# Side-chain substitutions in a nanobody against a putative Bacteroidota endonuclease

Target, a putative endonuclease from Bacteroidota: MKYFTYLLYSEAFDTFYKGQTNNVLERLHRHNSGREKATARYRPWKLVWFTEKKSRPEAMALERKLKNLSKERTKEFIVKYSKGAGSDV

Starting nanobody: QGQLVESGGGLVQPGGSLRLSCADAGDPTIIYSKAWYRQAPGKERELVARIGIFGSTVYADFVKGRFTISRDNAKSTLYLQMNSLKPEDTAMYYCARTGGSSSGNVYWGQGTRVTVSA

Predicted starting complex, target first:
Amino acid sequence: MKYFTYLLYSEAFDTFYKGQTNNVLERLHRHNSGREKATARYRPWKLVWFTEKKSRPEAMALERKLKNLSKERTKEFIVKYSKGAGSDV
Amino acid sequence: QGQLVESGGGLVQPGGSLRLSCADAGDPTIIYSKAWYRQAPGKERELVARIGIFGSTVYADFVKGRFTISRDNAKSTLYLQMNSLKPEDTAMYYCARTGGSSSGNVYWGQGTRVTVSA
Repeated sequence: MKYFTYLLYSEAFDTFYKGQTNNVLERLHRHNSGREKATARYRPWKLVWFTEKKSRPEAMALERKLKNLSKERTKEFIVKYSKGAGSDV
Repeated sequence: QGQLVESGGGLVQPGGSLRLSCADAGDPTIIYSKAWYRQAPGKERELVARIGIFGSTVYADFVKGRFTISRDNAKSTLYLQMNSLKPEDTAMYYCARTGGSSSGNVYWGQGTRVTVSA
């Protein structure tokens, strides 16, 4: 079983969704289909970051940490933890 | 398919201009950091310019003032406007897809050739 923490971005609303899932692309599709009422008003969502964790507790722990970040710190996080986004490739 | 496809390379005189494009045939609902690299014969591949998910840019020292990186997320297309070209800019130019995870995997296009000569 794979465990992921992921970040979606709504360009139109300059806002993030922070979540955990076993299948990032399937979940992204669900958010964009309108079946997720809490996120439907911010569509379209774009996937901007994800990471695999070895366990569900680890993925959930990272999700909780990300949910505590402000918008600006979330952007800084993505830049820092995306290989090649800040300095190298 | 989900490939990066570069285009716009060619033969140009010193002082001339070219506009490179990189079409990303991948999932348009994913935003990546993207970059242009180049490799001249017998040299290491080197960064030319990078653009982040939120639009910040970084240029190699040899490029500042002459080249401009840009992107159109709606079209999943990356651009490099190259002005004031010099013979030293002769190289294979590669589009790269980076970011979107902590893994550090870089996905490369096939490249487009730029030749600057009289």

The site centred on target strand residues K46 to T51. The binder's CDR1 paired with the backbone of target L47, CDR2 set F54 among target Y9, F16, K75 and I78, and CDR3 reached both the strand and the target loop around K83. Numbering is sequential along each chain, not an antibody scheme, and residues belong to the binder unless marked as the target's.

All structures and binding changes were computed, not measured. Each variant was compared with the baseline, the best design up to that point.

## 1. F54I and G100F

Introduced together, F54I and G100F compromised predicted affinity. No reliable pose emerged. Removing the ring from target Y9 and F16, or crowding the strand beside G100, could have been responsible.

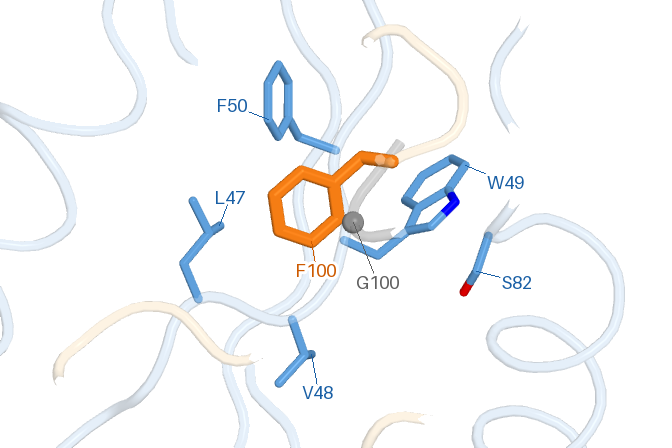
G100F near target V48, W49 and F50, with the old side chain gray, the new orange and target residues blue. These views use one predicted model apiece and draw its polar contacts as dashes; the description keeps to bonds found in a majority of the models.

## 2. S102R and V106I

Predicted affinity for the S102R/V106I variant stayed about the same, and neither substitution was kept. S102 had hydrogen-bonded to target T51, whereas arginine only grazed target G84 in a shifted pose, suggesting that the bond was dispensable. Neither residue at 106 made steady contact.

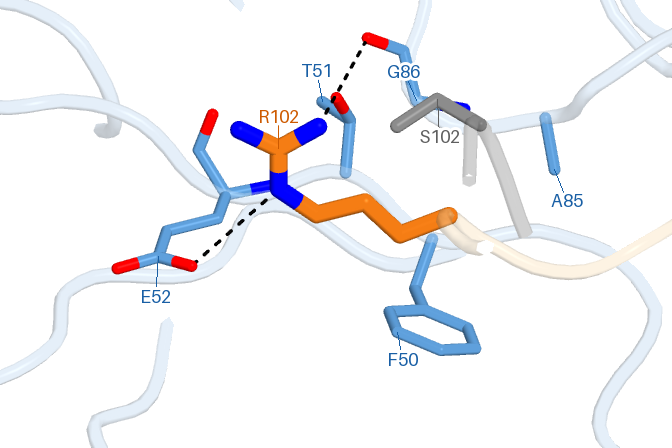
S102R near target T51, E52 and A85, with the old binder laid onto the new pose.

## 3. I30L, S101L and G104Y

Three substitutions were made: I30L, S101L and G104Y. The outcome for modelled binding was a steep decline. I30 had rested against target L47 and S101 against target F50, but the variant could not be placed reliably, leaving the cause unresolved.

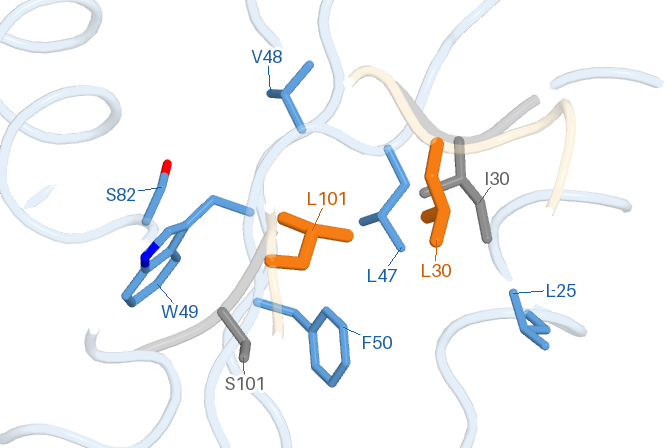
S101L and I30L near target L25, L47 and F50.

## 4. G99V

With G99V, the modelled complex seemed more tightly bound. Glycine had made a backbone hydrogen bond with target K83; valine instead lay against target L47, V48, W49 and F50. Covering this hydrophobic stretch probably outweighed the lost bond, and I53 also gained contact with target I78. G99V entered the baseline.

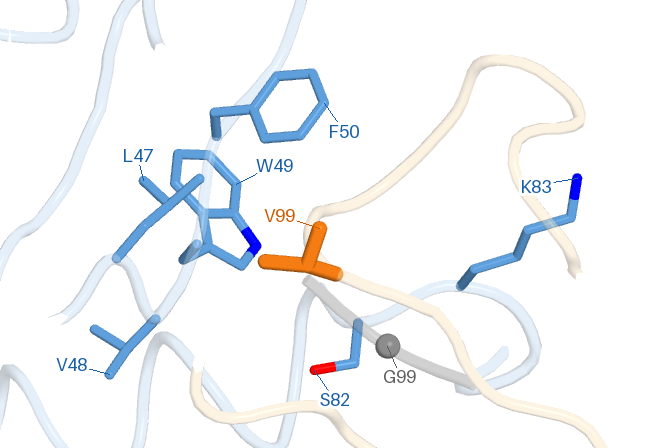
G99V beside target L47 to F50 and K83.

## 5. S102Q

Placed in the binder, S102Q roughly conserved predicted affinity. Both polar side chains merely brushed target T51 and K83, as expected of a peripheral position. The baseline kept serine.

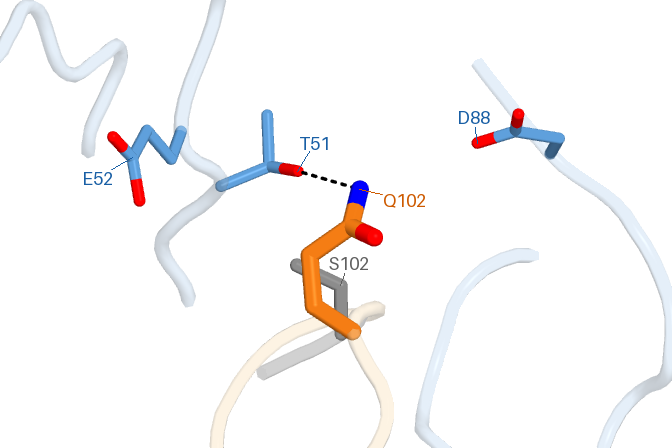
S102Q near target T51, E52 and D88.

## 6. I30Q and F54D

Predicted affinity for the I30Q/F54D variant fell sharply, and its pose was uncertain. Two hydrophobic contact residues had become polar. Burying aspartate beside target F16 and I78 would probably be costly, although glutamine beside target L47 may have contributed.

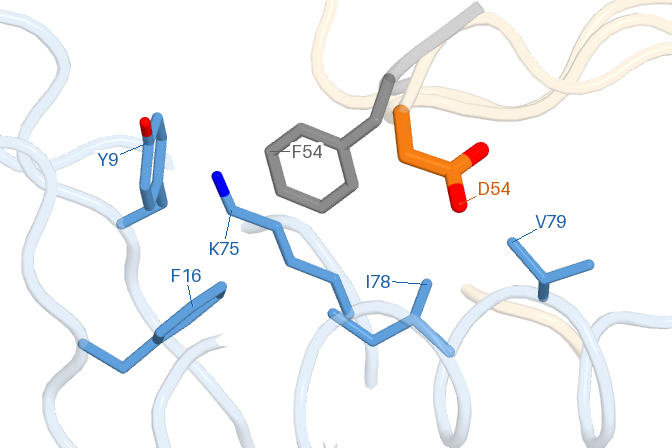
F54D among target Y9, F16, K75 and I78, with the variant laid onto the earlier pose.

## 7. S33T and I53V

The binder received S33T and I53V, and computed binding improved. Threonine lightly touched target S82, where serine had lacked steady contact, while the smaller valine still met target V48 and I78. These small differences did not clearly explain the gain. Both substitutions were carried forward.

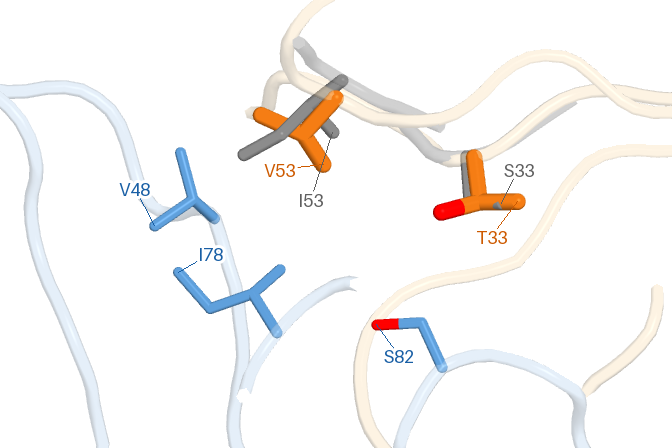
I53V and S33T near target V48, I78 and S82.

## 8. R50N, S101D and V106D

With R50N, S101D and V106D, the complex was predicted to be more tightly bound. R50 had only skimmed target K83, whereas asparagine hydrogen-bonded to the backbone of target A85. D101 kept serine's hydrogen bonds to target F50 and T51 and added packing against target W49 and T51.

Unlike the disengaged valine, D106 formed a salt bridge with target K83 and a hydrogen bond to the backbone of target G86, despite the like charge of target D88 nearby. Polar groups plausibly suited this loop's exposed backbone, although no substitution was tested alone. All three joined the baseline.

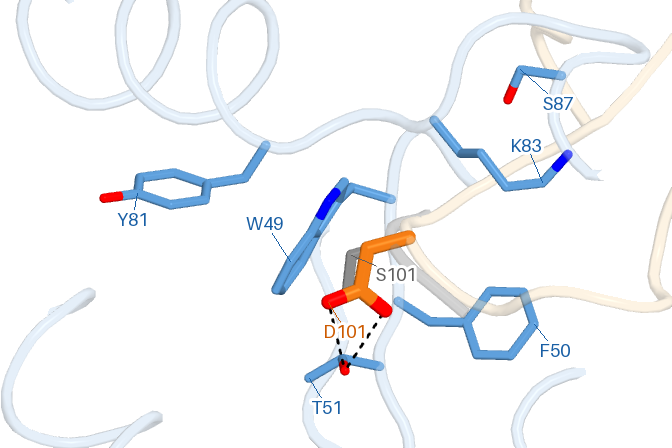
S101D near target W49, F50 and T51.

## 9. I30W and G100Y

Introducing I30W and G100Y severely compromised predicted affinity, and no dependable pose resulted. Large rings may not have fitted where I30 had met target L47 and G100 had bonded to the backbone of target K83.

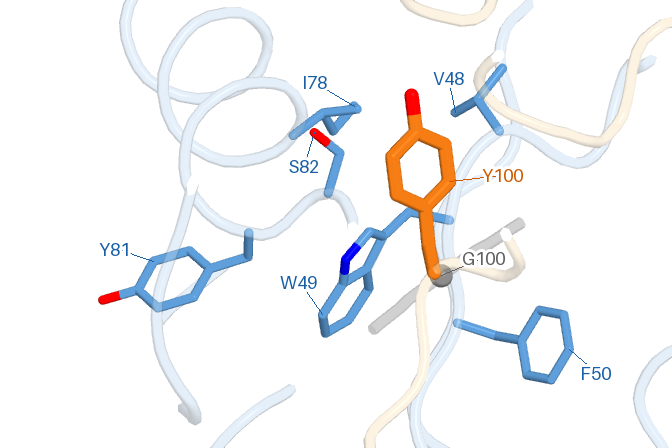
G100Y near target W49, F50 and Y81.

## 10. V99G and G100S

Predicted affinity for the V99G/G100S variant dropped steeply. The pose shifted, position 99 gave up its packing against target L47 and F50, and position 100 lost its bond to target K83. This agreed with variant 4 on the value of valine, though serine may have added to the loss.

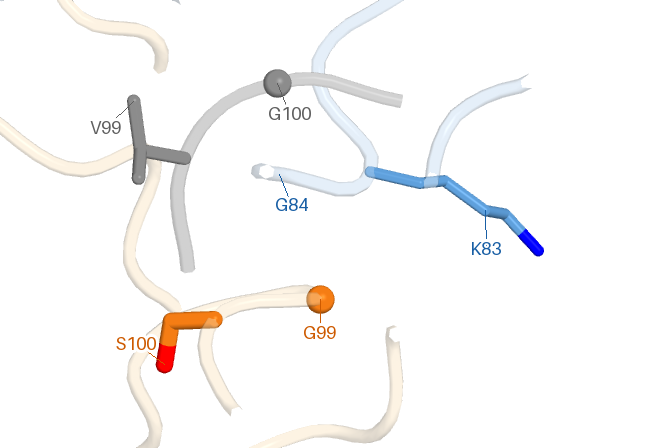
V99G and G100S near target K83 and G84, with the old binder laid onto the new pose.

## 11. T29W and S103T

Two substitutions were made, T29W and S103T, and modelled binding declined. Tryptophan preserved the backbone bond to target L47 but exchanged target L28 for target N32, P44 and K46. Position 103 lost contact with target D88, as did A35 and Y37 with target A85. The ring's new contacts apparently did not offset the losses.

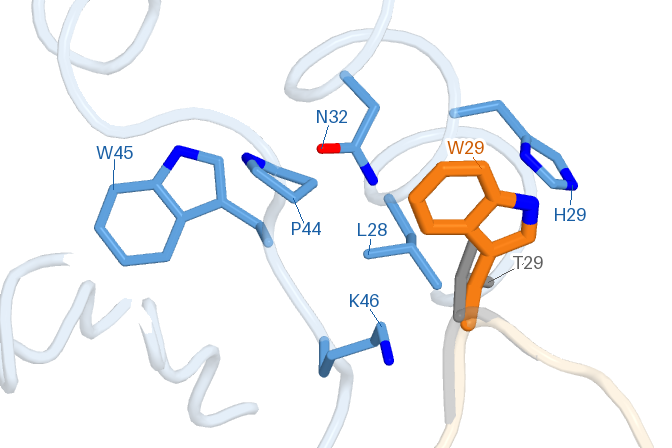
T29W near target L28, N32, P44 and K46.

## 12. G100F, S102R and N105Q

With G100F, S102R and N105Q, the modelled complex seemed far more loosely bound. Phenylalanine reached target V48 to F50, but the backbone bond to target K83 vanished, the pose shifted, and Y37 lost its bond to target A85. The other two positions had made only glancing contacts, which cast suspicion on G100F without isolating it.

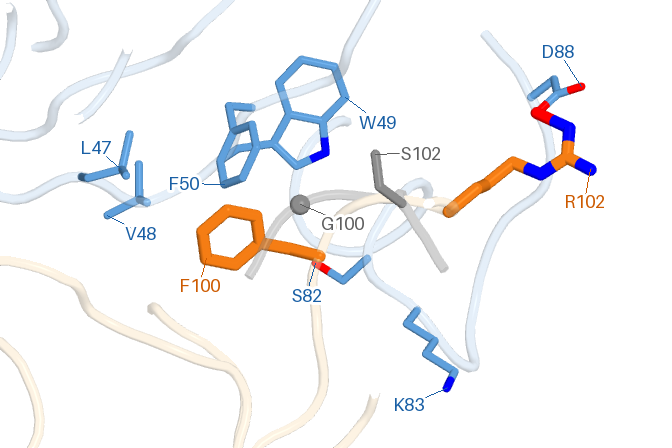
G100F and S102R near target W49, F50, K83 and D88.

## 13. A35W and S102W

Built into the binder, A35W and S102W greatly reduced predicted affinity. W102 gained packing against target F50, while position 35 moved from target A85 to target K83 and G84. Y37 also lost its hold on target A85, so added bulk may have displaced the loop.

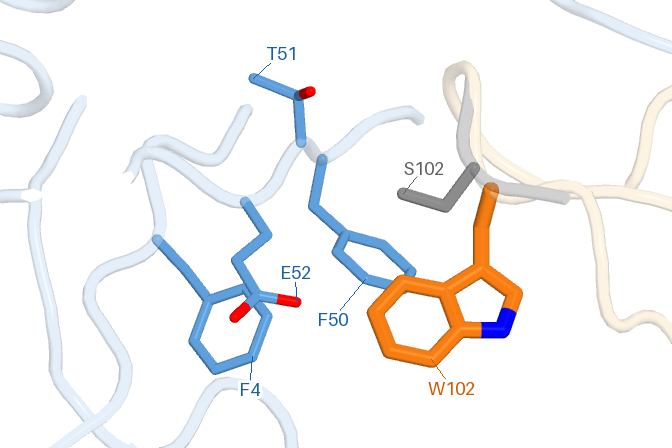
S102W near target F4, F50 and T51.

## 14. F54I and G100Y

Predicted affinity for the F54I/G100Y variant went down markedly. As in variant 1, altering both the aromatic contact at 54 and the glycine bonded to target K83 left no trustworthy pose to interpret.

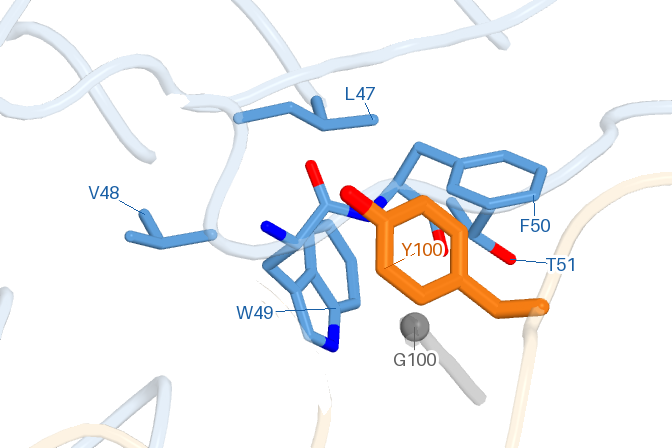
G100Y near target L47 to T51, with the variant laid onto the earlier pose.

## 15. F54I, A96I and D101N

The substitutions were F54I, A96I and D101N, and the outcome for computed binding was a large decline. Of phenylalanine's partners, I54 retained only target K75, and I96 lost alanine's contact with target A85. N101 kept the backbone bond to target F50 but bonded to target S87 instead of target T51. Any of these could have mattered.

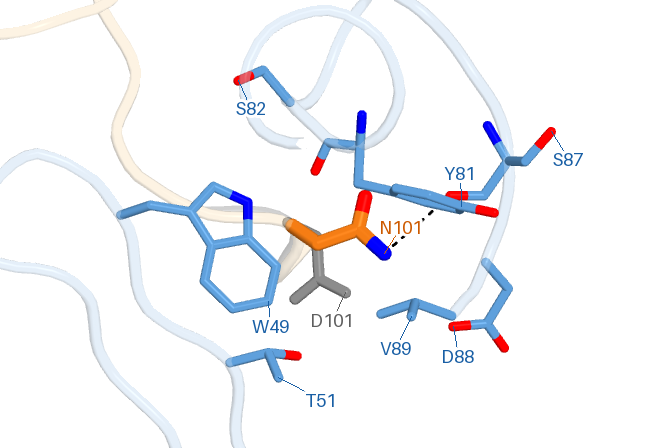
D101N near target W49, T51, Y81 and S87.

## 16. I30P and D106G

With I30P and D106G, the complex was predicted to be much looser, and its pose was unresolved. Glycine could not preserve the salt bridge to target K83, and proline may have distorted the CDR1 backbone that paired with target L47.

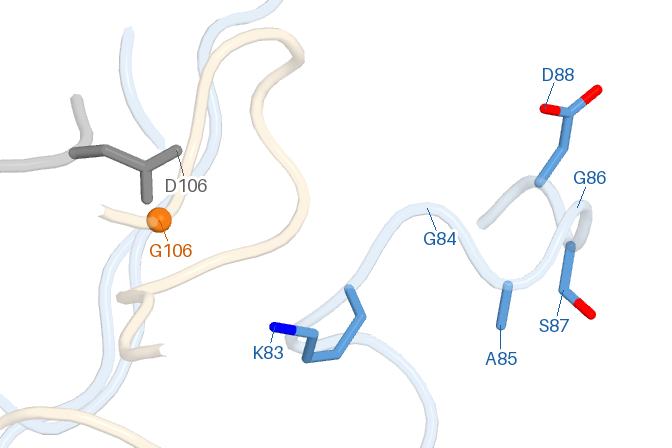
D106G beside target K83 to D88.

## 17. G100I

Introduced alone, G100I strongly compromised predicted affinity. Isoleucine lay against target L47 to F50, but the pose shifted, the bond to target K83 disappeared, and A35 and Y37 lost contacts with target A85. Since serine, phenylalanine and tyrosine had also accompanied declines, position 100 probably depended on glycine's small size or backbone freedom.

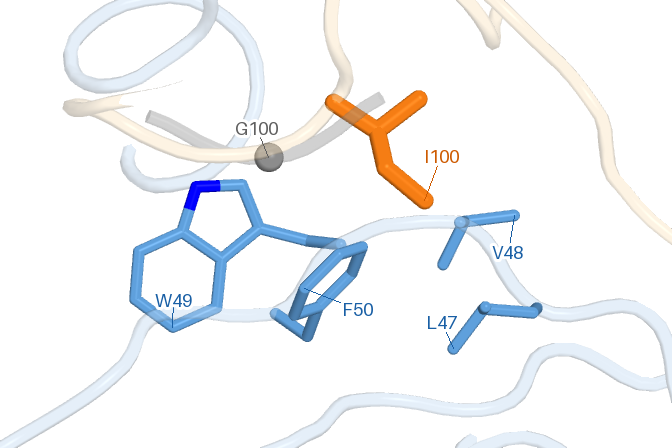
G100I beside target L47, V48, W49 and F50.

## 18. P28E, I31W and A35W

Predicted affinity for the P28E/I31W/A35W variant fell substantially. In a shifted pose, E28 lost proline's backbone bond to target K46, and W31 only grazed target L47, giving up isoleucine's backbone pairing and packing. W35 again accompanied lost contacts with target A85. CDR1 apparently could not accommodate this combined bulk.

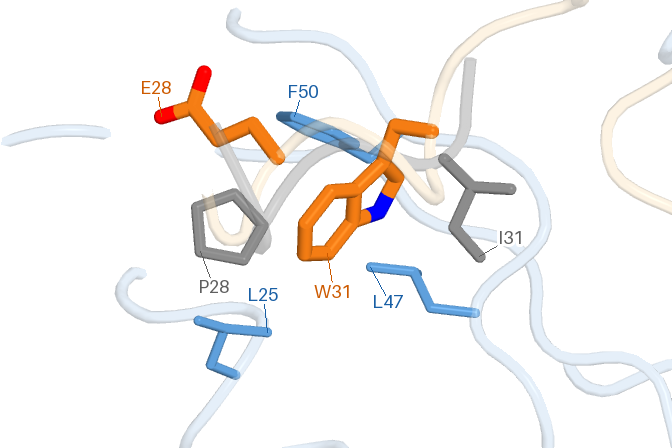
I31W and P28E near target L25, L47 and F50, with the old binder laid onto the new pose.

## What the target favored

The best design was variant 8, which carried S33T, R50N, I53V, G99V, S101D and V106D and was predicted to bind far better than the start.

Final sequence: QGQLVESGGGLVQPGGSLRLSCADAGDPTIIYTKAWYRQAPGKERELVANIGVFGSTVYADFVKGRFTISRDNAKSTLYLQMNSLKPEDTAMYYCARTVGDSSGNDYWGQGTRVTVSA

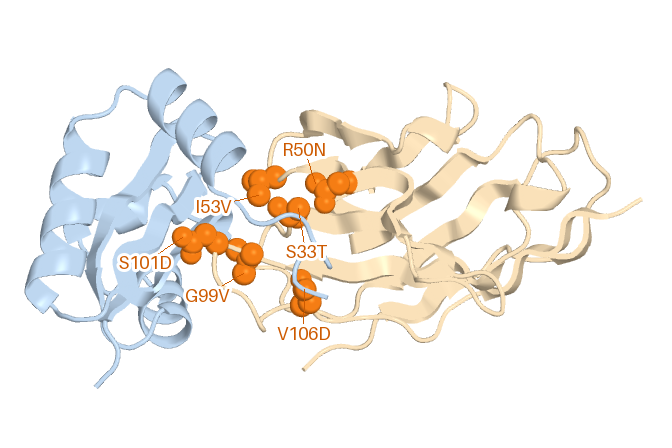
The whole final complex, with the target pale blue, the binder pale orange and side chains differing from the start as orange spheres.

Along the target strand, the predictions favored backbone pairing through T29, I31 and D101, with aliphatic side chains at 30, 31, 53 and 99. They also favored aromatic F54 beside target Y9 and F16. Against the target loop, they favored small residues at 35, 96 and 100, hydrogen bonding from Y37 and N50, and an acid at 106 facing target K83. Only the preferences for V99 and G100 were isolated by single substitutions; the rest were inferred from combinations and contacts.

The predictions disfavored replacing G100, removing the ring at 54, and loading CDR1 with tryptophan, whereas position 102 tolerated polar alternatives. Added hydrophobic contact helped at 99 but not at neighboring 100, suggesting that extra packing paid only when the surrounding interface stayed in place.